Researcher: The target is a GNAT-family acetyltransferase from Pseudomonas, possibly a single domain of it, and the binder is a 67-residue minibinder.

Target: MWAIFSLFRRRKTELQLCEASDVDLSTVRALLMTEARNGHFTGLDTPTAVDSYMQQLRLSVDSYRARQQVGVILQMLVVGRESVGFVILRACPEPAEMELHMLIIAPEYRRRGYASQVVQWFVNDLRGNNRRLLVRCLPASEAMIALLGTMDFTRKPSTGVFVRHFLSPLLS

Starting binder: MEELLKSLIEMLQIAKEKGKDPEEYKKLKKRVKKAKKQAKKGKVTEQDLRRLRIFVFLLAFGKNDDQ

Predicted complex (target, then binder):
Amino acid sequence: MWAIFSLFRRRKTELQLCEASDVDLSTVRALLMTEARNGHFTGLDTPTAVDSYMQQLRLSVDSYRARQQVGVILQMLVVGRESVGFVILRACPEPAEMELHMLIIAPEYRRRGYASQVVQWFVNDLRGNNRRLLVRCLPASEAMIALLGTMDFTRKPSTGVFVRHFLSPLLS
Amino acid sequence: MEELLKSLIEMLQIAKEKGKDPEEYKKLKKRVKKAKKQAKKGKVTEQDLRRLRIFVFLLAFGKNDDQ
């Protein structure tokens, strides 16, 4: 039984990045509303603030499709045909850094290693270019902070105590 | 696969013309050249190219200023 189950899992569970469709933006908004209420993002604690952010995000998605200047890049996280979450990436003023701006896994898909896999993808890809992944977390984001610790992220000095900045390790 | 590689090359040219981060351009150019070579050998996936495309896209079109 265990061997048969392992064989099936090898073929069906690959996590992928996909470009966002218009329907996906409704999914992103719903997830963001829930996570913002849980205190994971400053400045997004009202529906009006979330809708303002979503307008900016829609502009970035349109600009991405048009190959025009963008503020962020939105990518959907997909397993099979199901959206399991999303990631938002952003350029940093420091050219050797790239920011993982948001990473949200839908609640029903948590504890399956998806967040870890996404962070590991970008850490590995950036390390190949001697670049670092920057992650900013509120202190309440305990699961993310713990994950970053297992990957040897180090805390970077930042302003105040609200937002913690973490950088992926340089070499290894 | 071929469209992803074409897109990467086109965006690298735009990044070169902008001249914003020349050291990052040099690094990404080498990586795209390697990826193109490995794609001919079937050694790189479309997902590998999609992640690389994000980096090249941000170099060419990402803003961290008031634009």

What is the site like?

Modeller: The target's I73, L89, M98, F122 and L126 form a hydrophobic patch on strands and a helix, bordered by polar residues such as Q16, R67, D125 and R131. The binder's third helix lies across it. All structures and outcomes here are computed, and nothing is measured.

Researcher: Taking the starting binder as the working design, what does I54F do?

Modeller: It is predicted to be very harmful. The isoleucine nestles against the target's Q75, L89 and F122, whereas the mutant has no reliable binding position. The ring is probably too bulky.

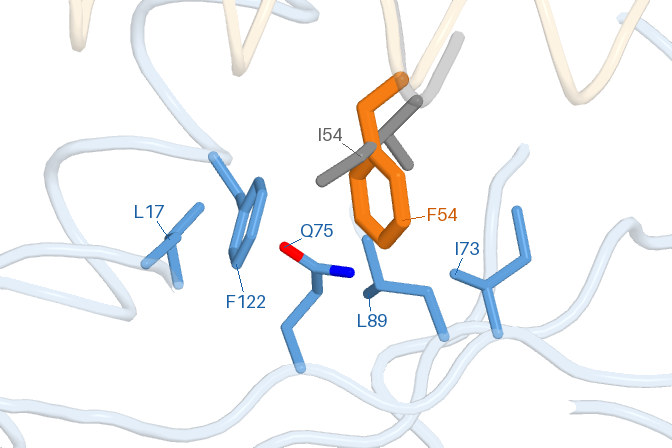
I54F near target Q75, L89 and F122, with the old side chain gray, the new one orange and target residues blue. These views use one predicted model apiece and draw its polar contacts as dashes; the text counts only contacts that most of the models share.

Researcher: And R51K, in the same helix?

Modeller: The predicted effect is strongly negative. Arginine lies against target L17 and W121 and forms a salt bridge with D125. Lysine keeps only W121, suggesting that charge cannot substitute for arginine's reach and flat guanidinium group.

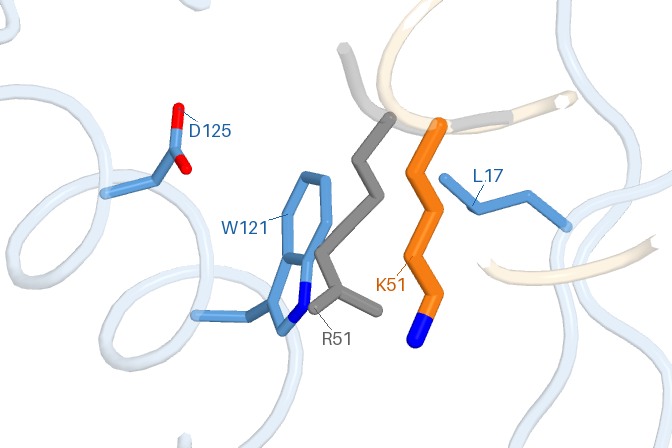
R51K with target L17, W121 and D125.

Researcher: What about R51A?

Modeller: That too is predicted to be very harmful. Alanine can supply neither the salt bridge nor the long packing surface, and no dependable complex emerges.

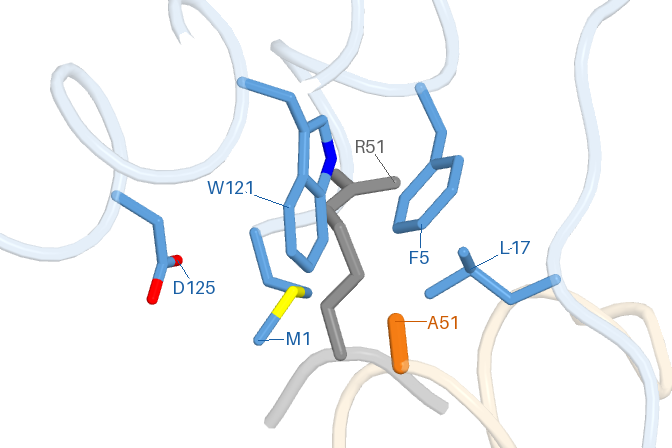
R51A beside target L17, W121 and D125.

Researcher: How does L58V fare?

Modeller: It is predicted to be harmful. Leucine touches target I73 and M98, while valine reaches only M98, so it is probably too short.

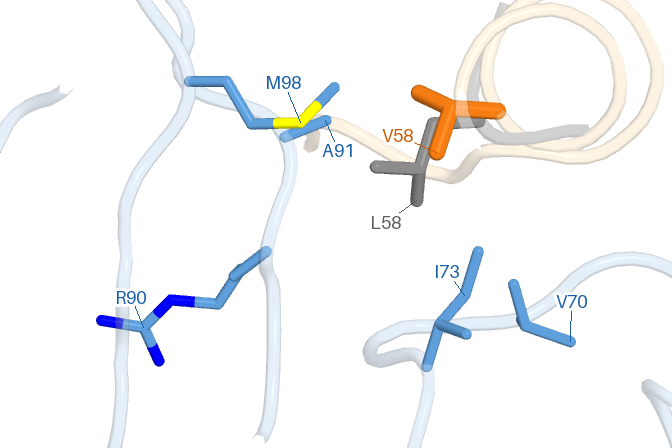
L58V with target I73 and M98.

Researcher: What if F55E, L58E and D65A come together?

Modeller: Their predicted effect is severely negative, with no trustworthy placement of the binder. The original D65 has no lasting contact, but F55 covers target M98, F122, D125 and L126, beside L58. Burying carboxylates there is the likely cost, though no mutation is isolated.

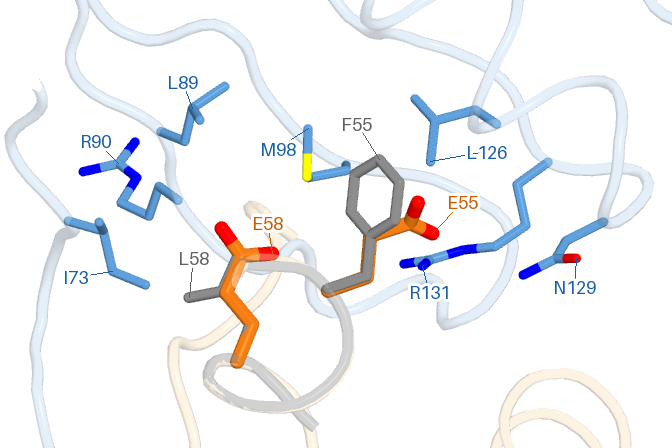
F55E and L58E laid onto the earlier design's pose, near target I73, M98 and L126.

Researcher: And E24W, L58D and K63Y?

Modeller: These are predicted to be very harmful, and the binder's position becomes uncertain. E24, in the second helix, normally pairs with target R131, and the loop residue K63 makes a backbone hydrogen bond with target V70. Charge at the hydrophobic position 58 is a plausible culprit, but any of the three could contribute.

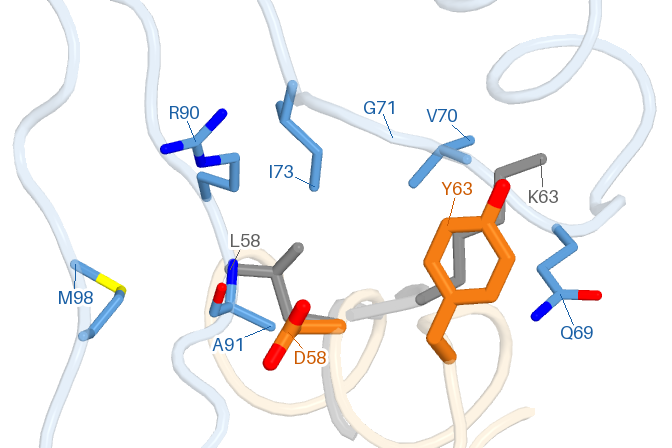
K63Y and L58D laid onto the earlier design's pose, near target V70, I73 and M98.

Researcher: What comes of E24Q, R50G and K63L?

Modeller: A large negative effect is predicted. Glutamine trades the salt bridge to target R131 for a hydrogen bond, and leucine keeps the V70 backbone bond but loses G71. R50 only grazes target L17, yet glycine there may destabilize the third helix.

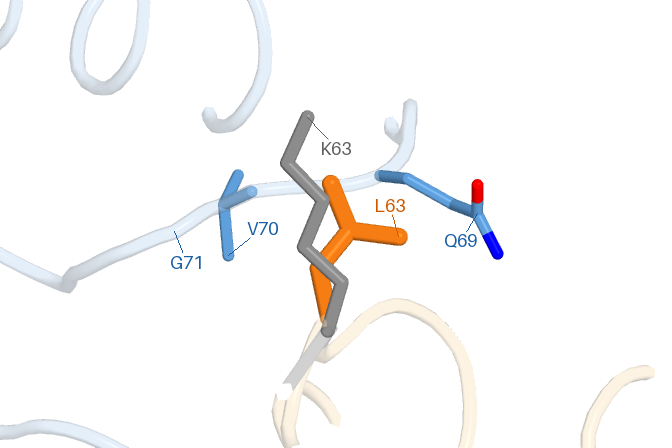
K63L with target Q69, V70 and G71.

Researcher: How about E24A, R53I and N64E?

Modeller: The combination is predicted to be highly harmful. Positions 24 and 53 lose their salt bridges to target R131 and E19, and position 64 loses its hydrogen bond to the C92 backbone. These losses around the rim may add up.

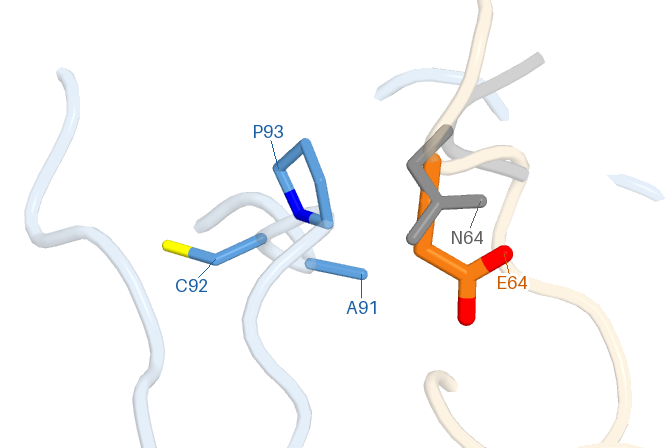
N64E beside target A91, C92 and P93.

Researcher: And F61G, K63E and N64Q, where the third helix ends?

Modeller: The predicted effect is strongly negative. F61 rests against target R67 and Q68 and, like K63, hydrogen-bonds to the V70 backbone. Those contacts vanish, as does N64's bond to target C92, so this end of the binder seems to lose its hold.

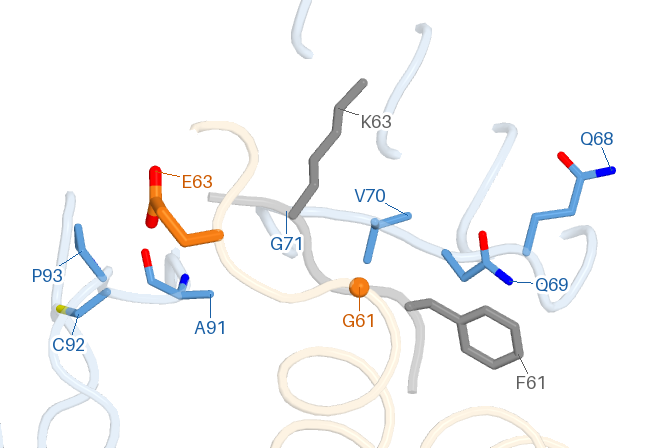
F61G and K63E along target Q68, Q69, V70 and G71.

Researcher: What does E24Y do alone?

Modeller: It is predicted to be harmless, with no clear gain, so the working design stays. Tyrosine gives up target P95 and the R131 salt bridge but leans on N129 and R131. The binder's D21 now pairs with R131, which may compensate.

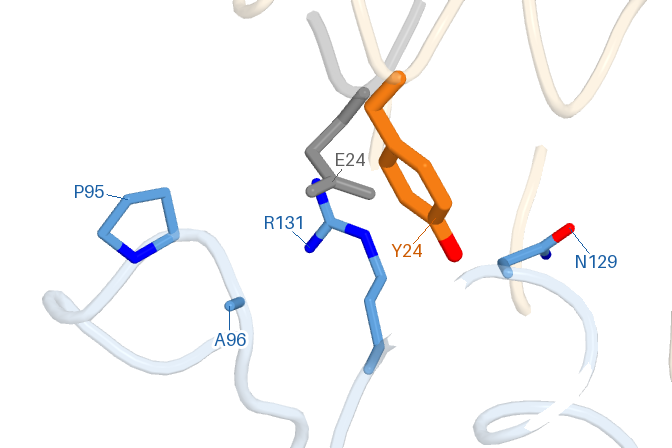
E24Y with target P95, N129 and R131.

Researcher: And Q47E, early in the third helix?

Modeller: It is predicted to be very harmful. Both side chains touch target Q16 and hydrogen-bond to the L17 backbone, so the contacts don't explain it. Perhaps a negative charge is costly to desolvate here.

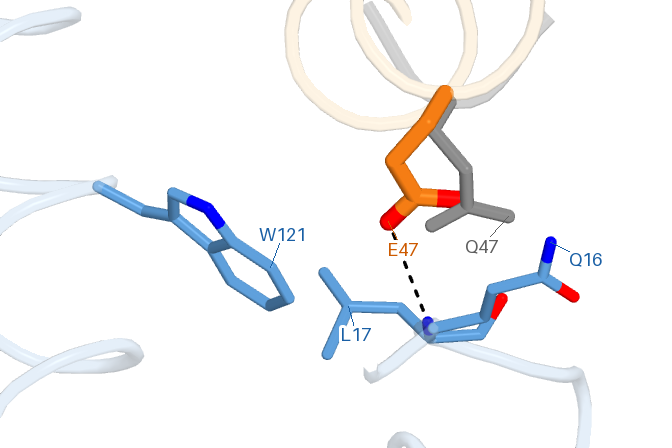
Q47E beside target Q16, L17 and W121.

Researcher: What about E24D, R50Y and F55V?

Modeller: Their predicted effect is negative. Aspartate keeps the bridge to target R131, and tyrosine adds hydrogen bonds to E19 and Q75. However, valine merely brushes D125 and L126, and the binder's I54 loses target L89 and F122. Poorer central packing may outweigh the additions.

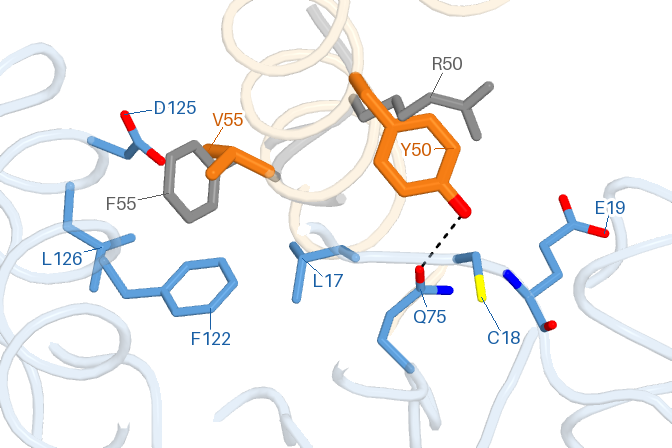
F55V and R50Y with target E19, Q75, D125 and L126.

Researcher: And F55I by itself?

Modeller: It is predicted to be harmful. Isoleucine retains target M98, D125 and L126, but both it and the binder's I54 lose F122. A side chain that branches next to the backbone may fit this spot poorly.

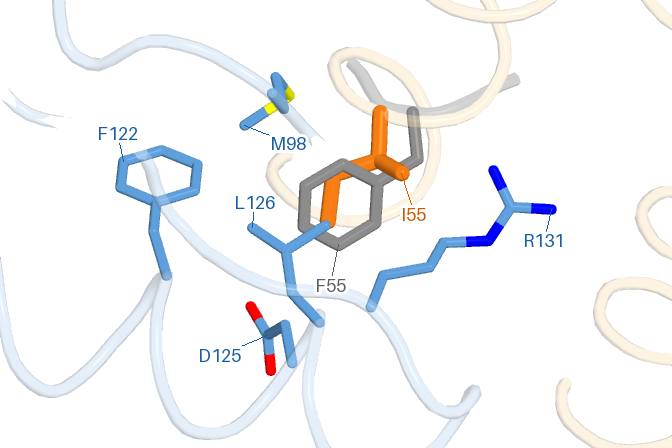
F55I with target M98, F122, D125 and L126.

Researcher: How do E24P, R50Q and I54L fare?

Modeller: The predicted effect is negative. Proline still touches target P95 and R131, without the salt bridge, and may strain the second helix. Glutamine makes no lasting contact, while leucine keeps isoleucine's partners. Their separate effects are unknown.

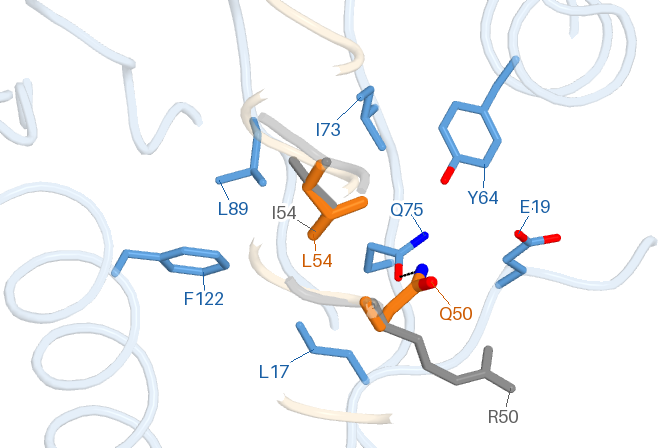
I54L and R50Q near target L17, Q75, L89 and F122.

Researcher: What does Q47N do?

Modeller: It is predicted to be helpful, and this becomes the working design. Asparagine keeps the contacts with target Q16 and L17. The binder's R50 gains a hydrogen bond to Q16, and its E24 and R31 bond to target N129, though its I54 loses F122. The shorter amide may let the rim settle better.

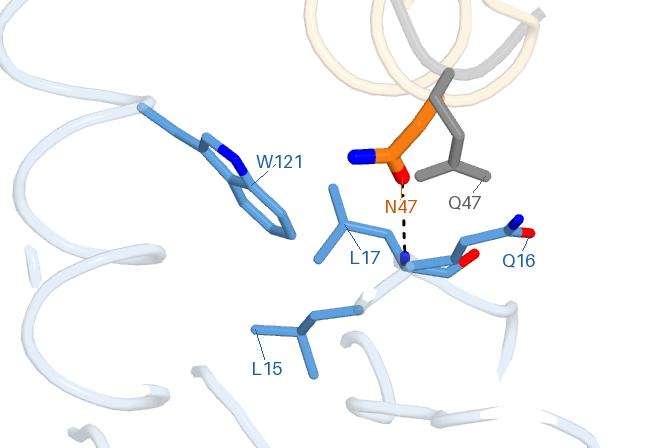
Q47N with target Q16, L17 and W121.

Researcher: On that background, what about L28T, F55I and G62K?

Modeller: They are predicted to be harmful. Threonine turns a glancing contact with target N129 into a hydrogen bond, but the binder's K27 loses that residue. Isoleucine again misses target F122, and lysine puts positive charge near R131, where repulsion is likely.

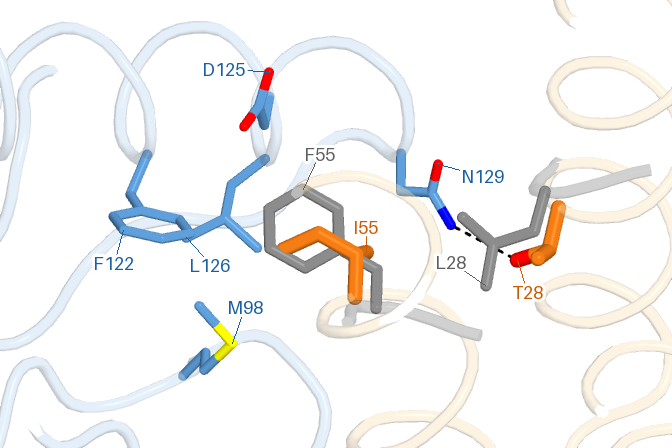
F55I and L28T with target M98, F122, D125 and N129.

Researcher: And F55L, L58M and F61Y?

Modeller: The predicted effect is positive, so all three join Q47N in the working design. Leucine keeps only target M98 and D125, so touching F122 from position 55 appears dispensable. Flexible methionine leaves M98, keeps I73 and extends to L89, R90 and A91, while tyrosine preserves F61's contacts. The patch may be better filled, but the credit belongs to the set.

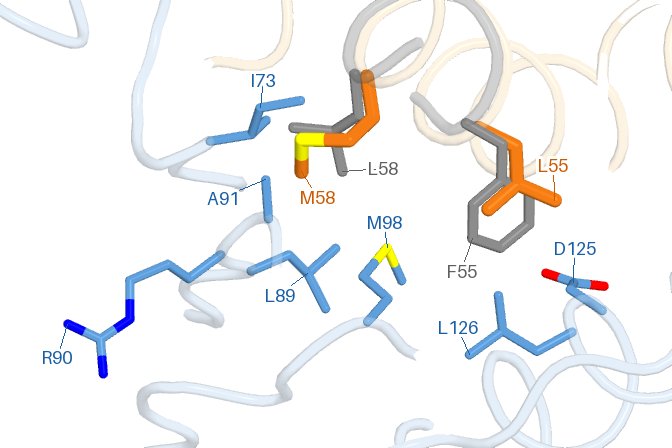
L58M and F55L among target I73, L89, R90, A91, M98 and D125.

Researcher: What happens with I54V?

Modeller: It is predicted to be harmless, changing little, and is not kept. The working design's isoleucine again touches target Q75, L89 and F122, and valine reaches the same residues, so a slightly smaller side chain seems to suffice.

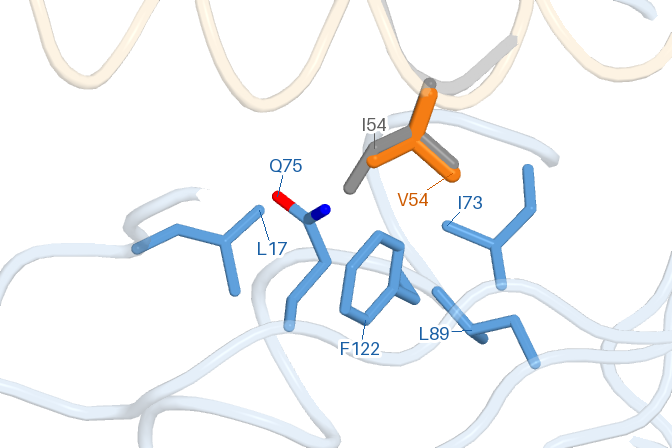
I54V with target Q75, L89 and F122.

Researcher: Which design comes out best overall?

Modeller: The one carrying Q47N, F55L, L58M and F61Y. It is predicted to be far better than the start, with a confidently modelled interface.

Final binder: MEELLKSLIEMLQIAKEKGKDPEEYKKLKKRVKKAKKQAKKGKVTENDLRRLRILVFMLAYGKNDDQ

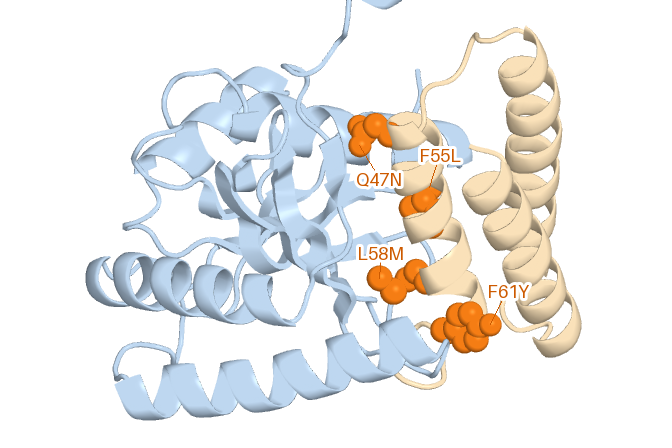
The final complex, with the target pale blue, the binder pale orange and side chains that differ from the start as orange spheres.

Researcher: So what does this target want from a binder?

Modeller: The predictions favor a hydrophobic helix face over its central patch. That means isoleucine or valine at binder position 54, leucine or phenylalanine at 55, and methionine or leucine at 58, with L55 and M58 in the best combination. F57, never varied, covers target Y64, V70 and I73.

Around that face, they favor arginine at 51 for target W121 and D125, and a neutral amide at 47, preferably asparagine. The best design also has an aromatic ring at 61, backbone bonds from 61 and 63 to target V70, and salt bridges from E24 and R53 to target R131 and E19, although position 24 tolerates tyrosine.

They disfavor phenylalanine at 54, lysine or alanine at 51, glutamate at 47, isoleucine at 55 and valine at 58. Judging only from combined mutations, they also argue against glycine in the third helix and acidic side chains on the hydrophobic patch.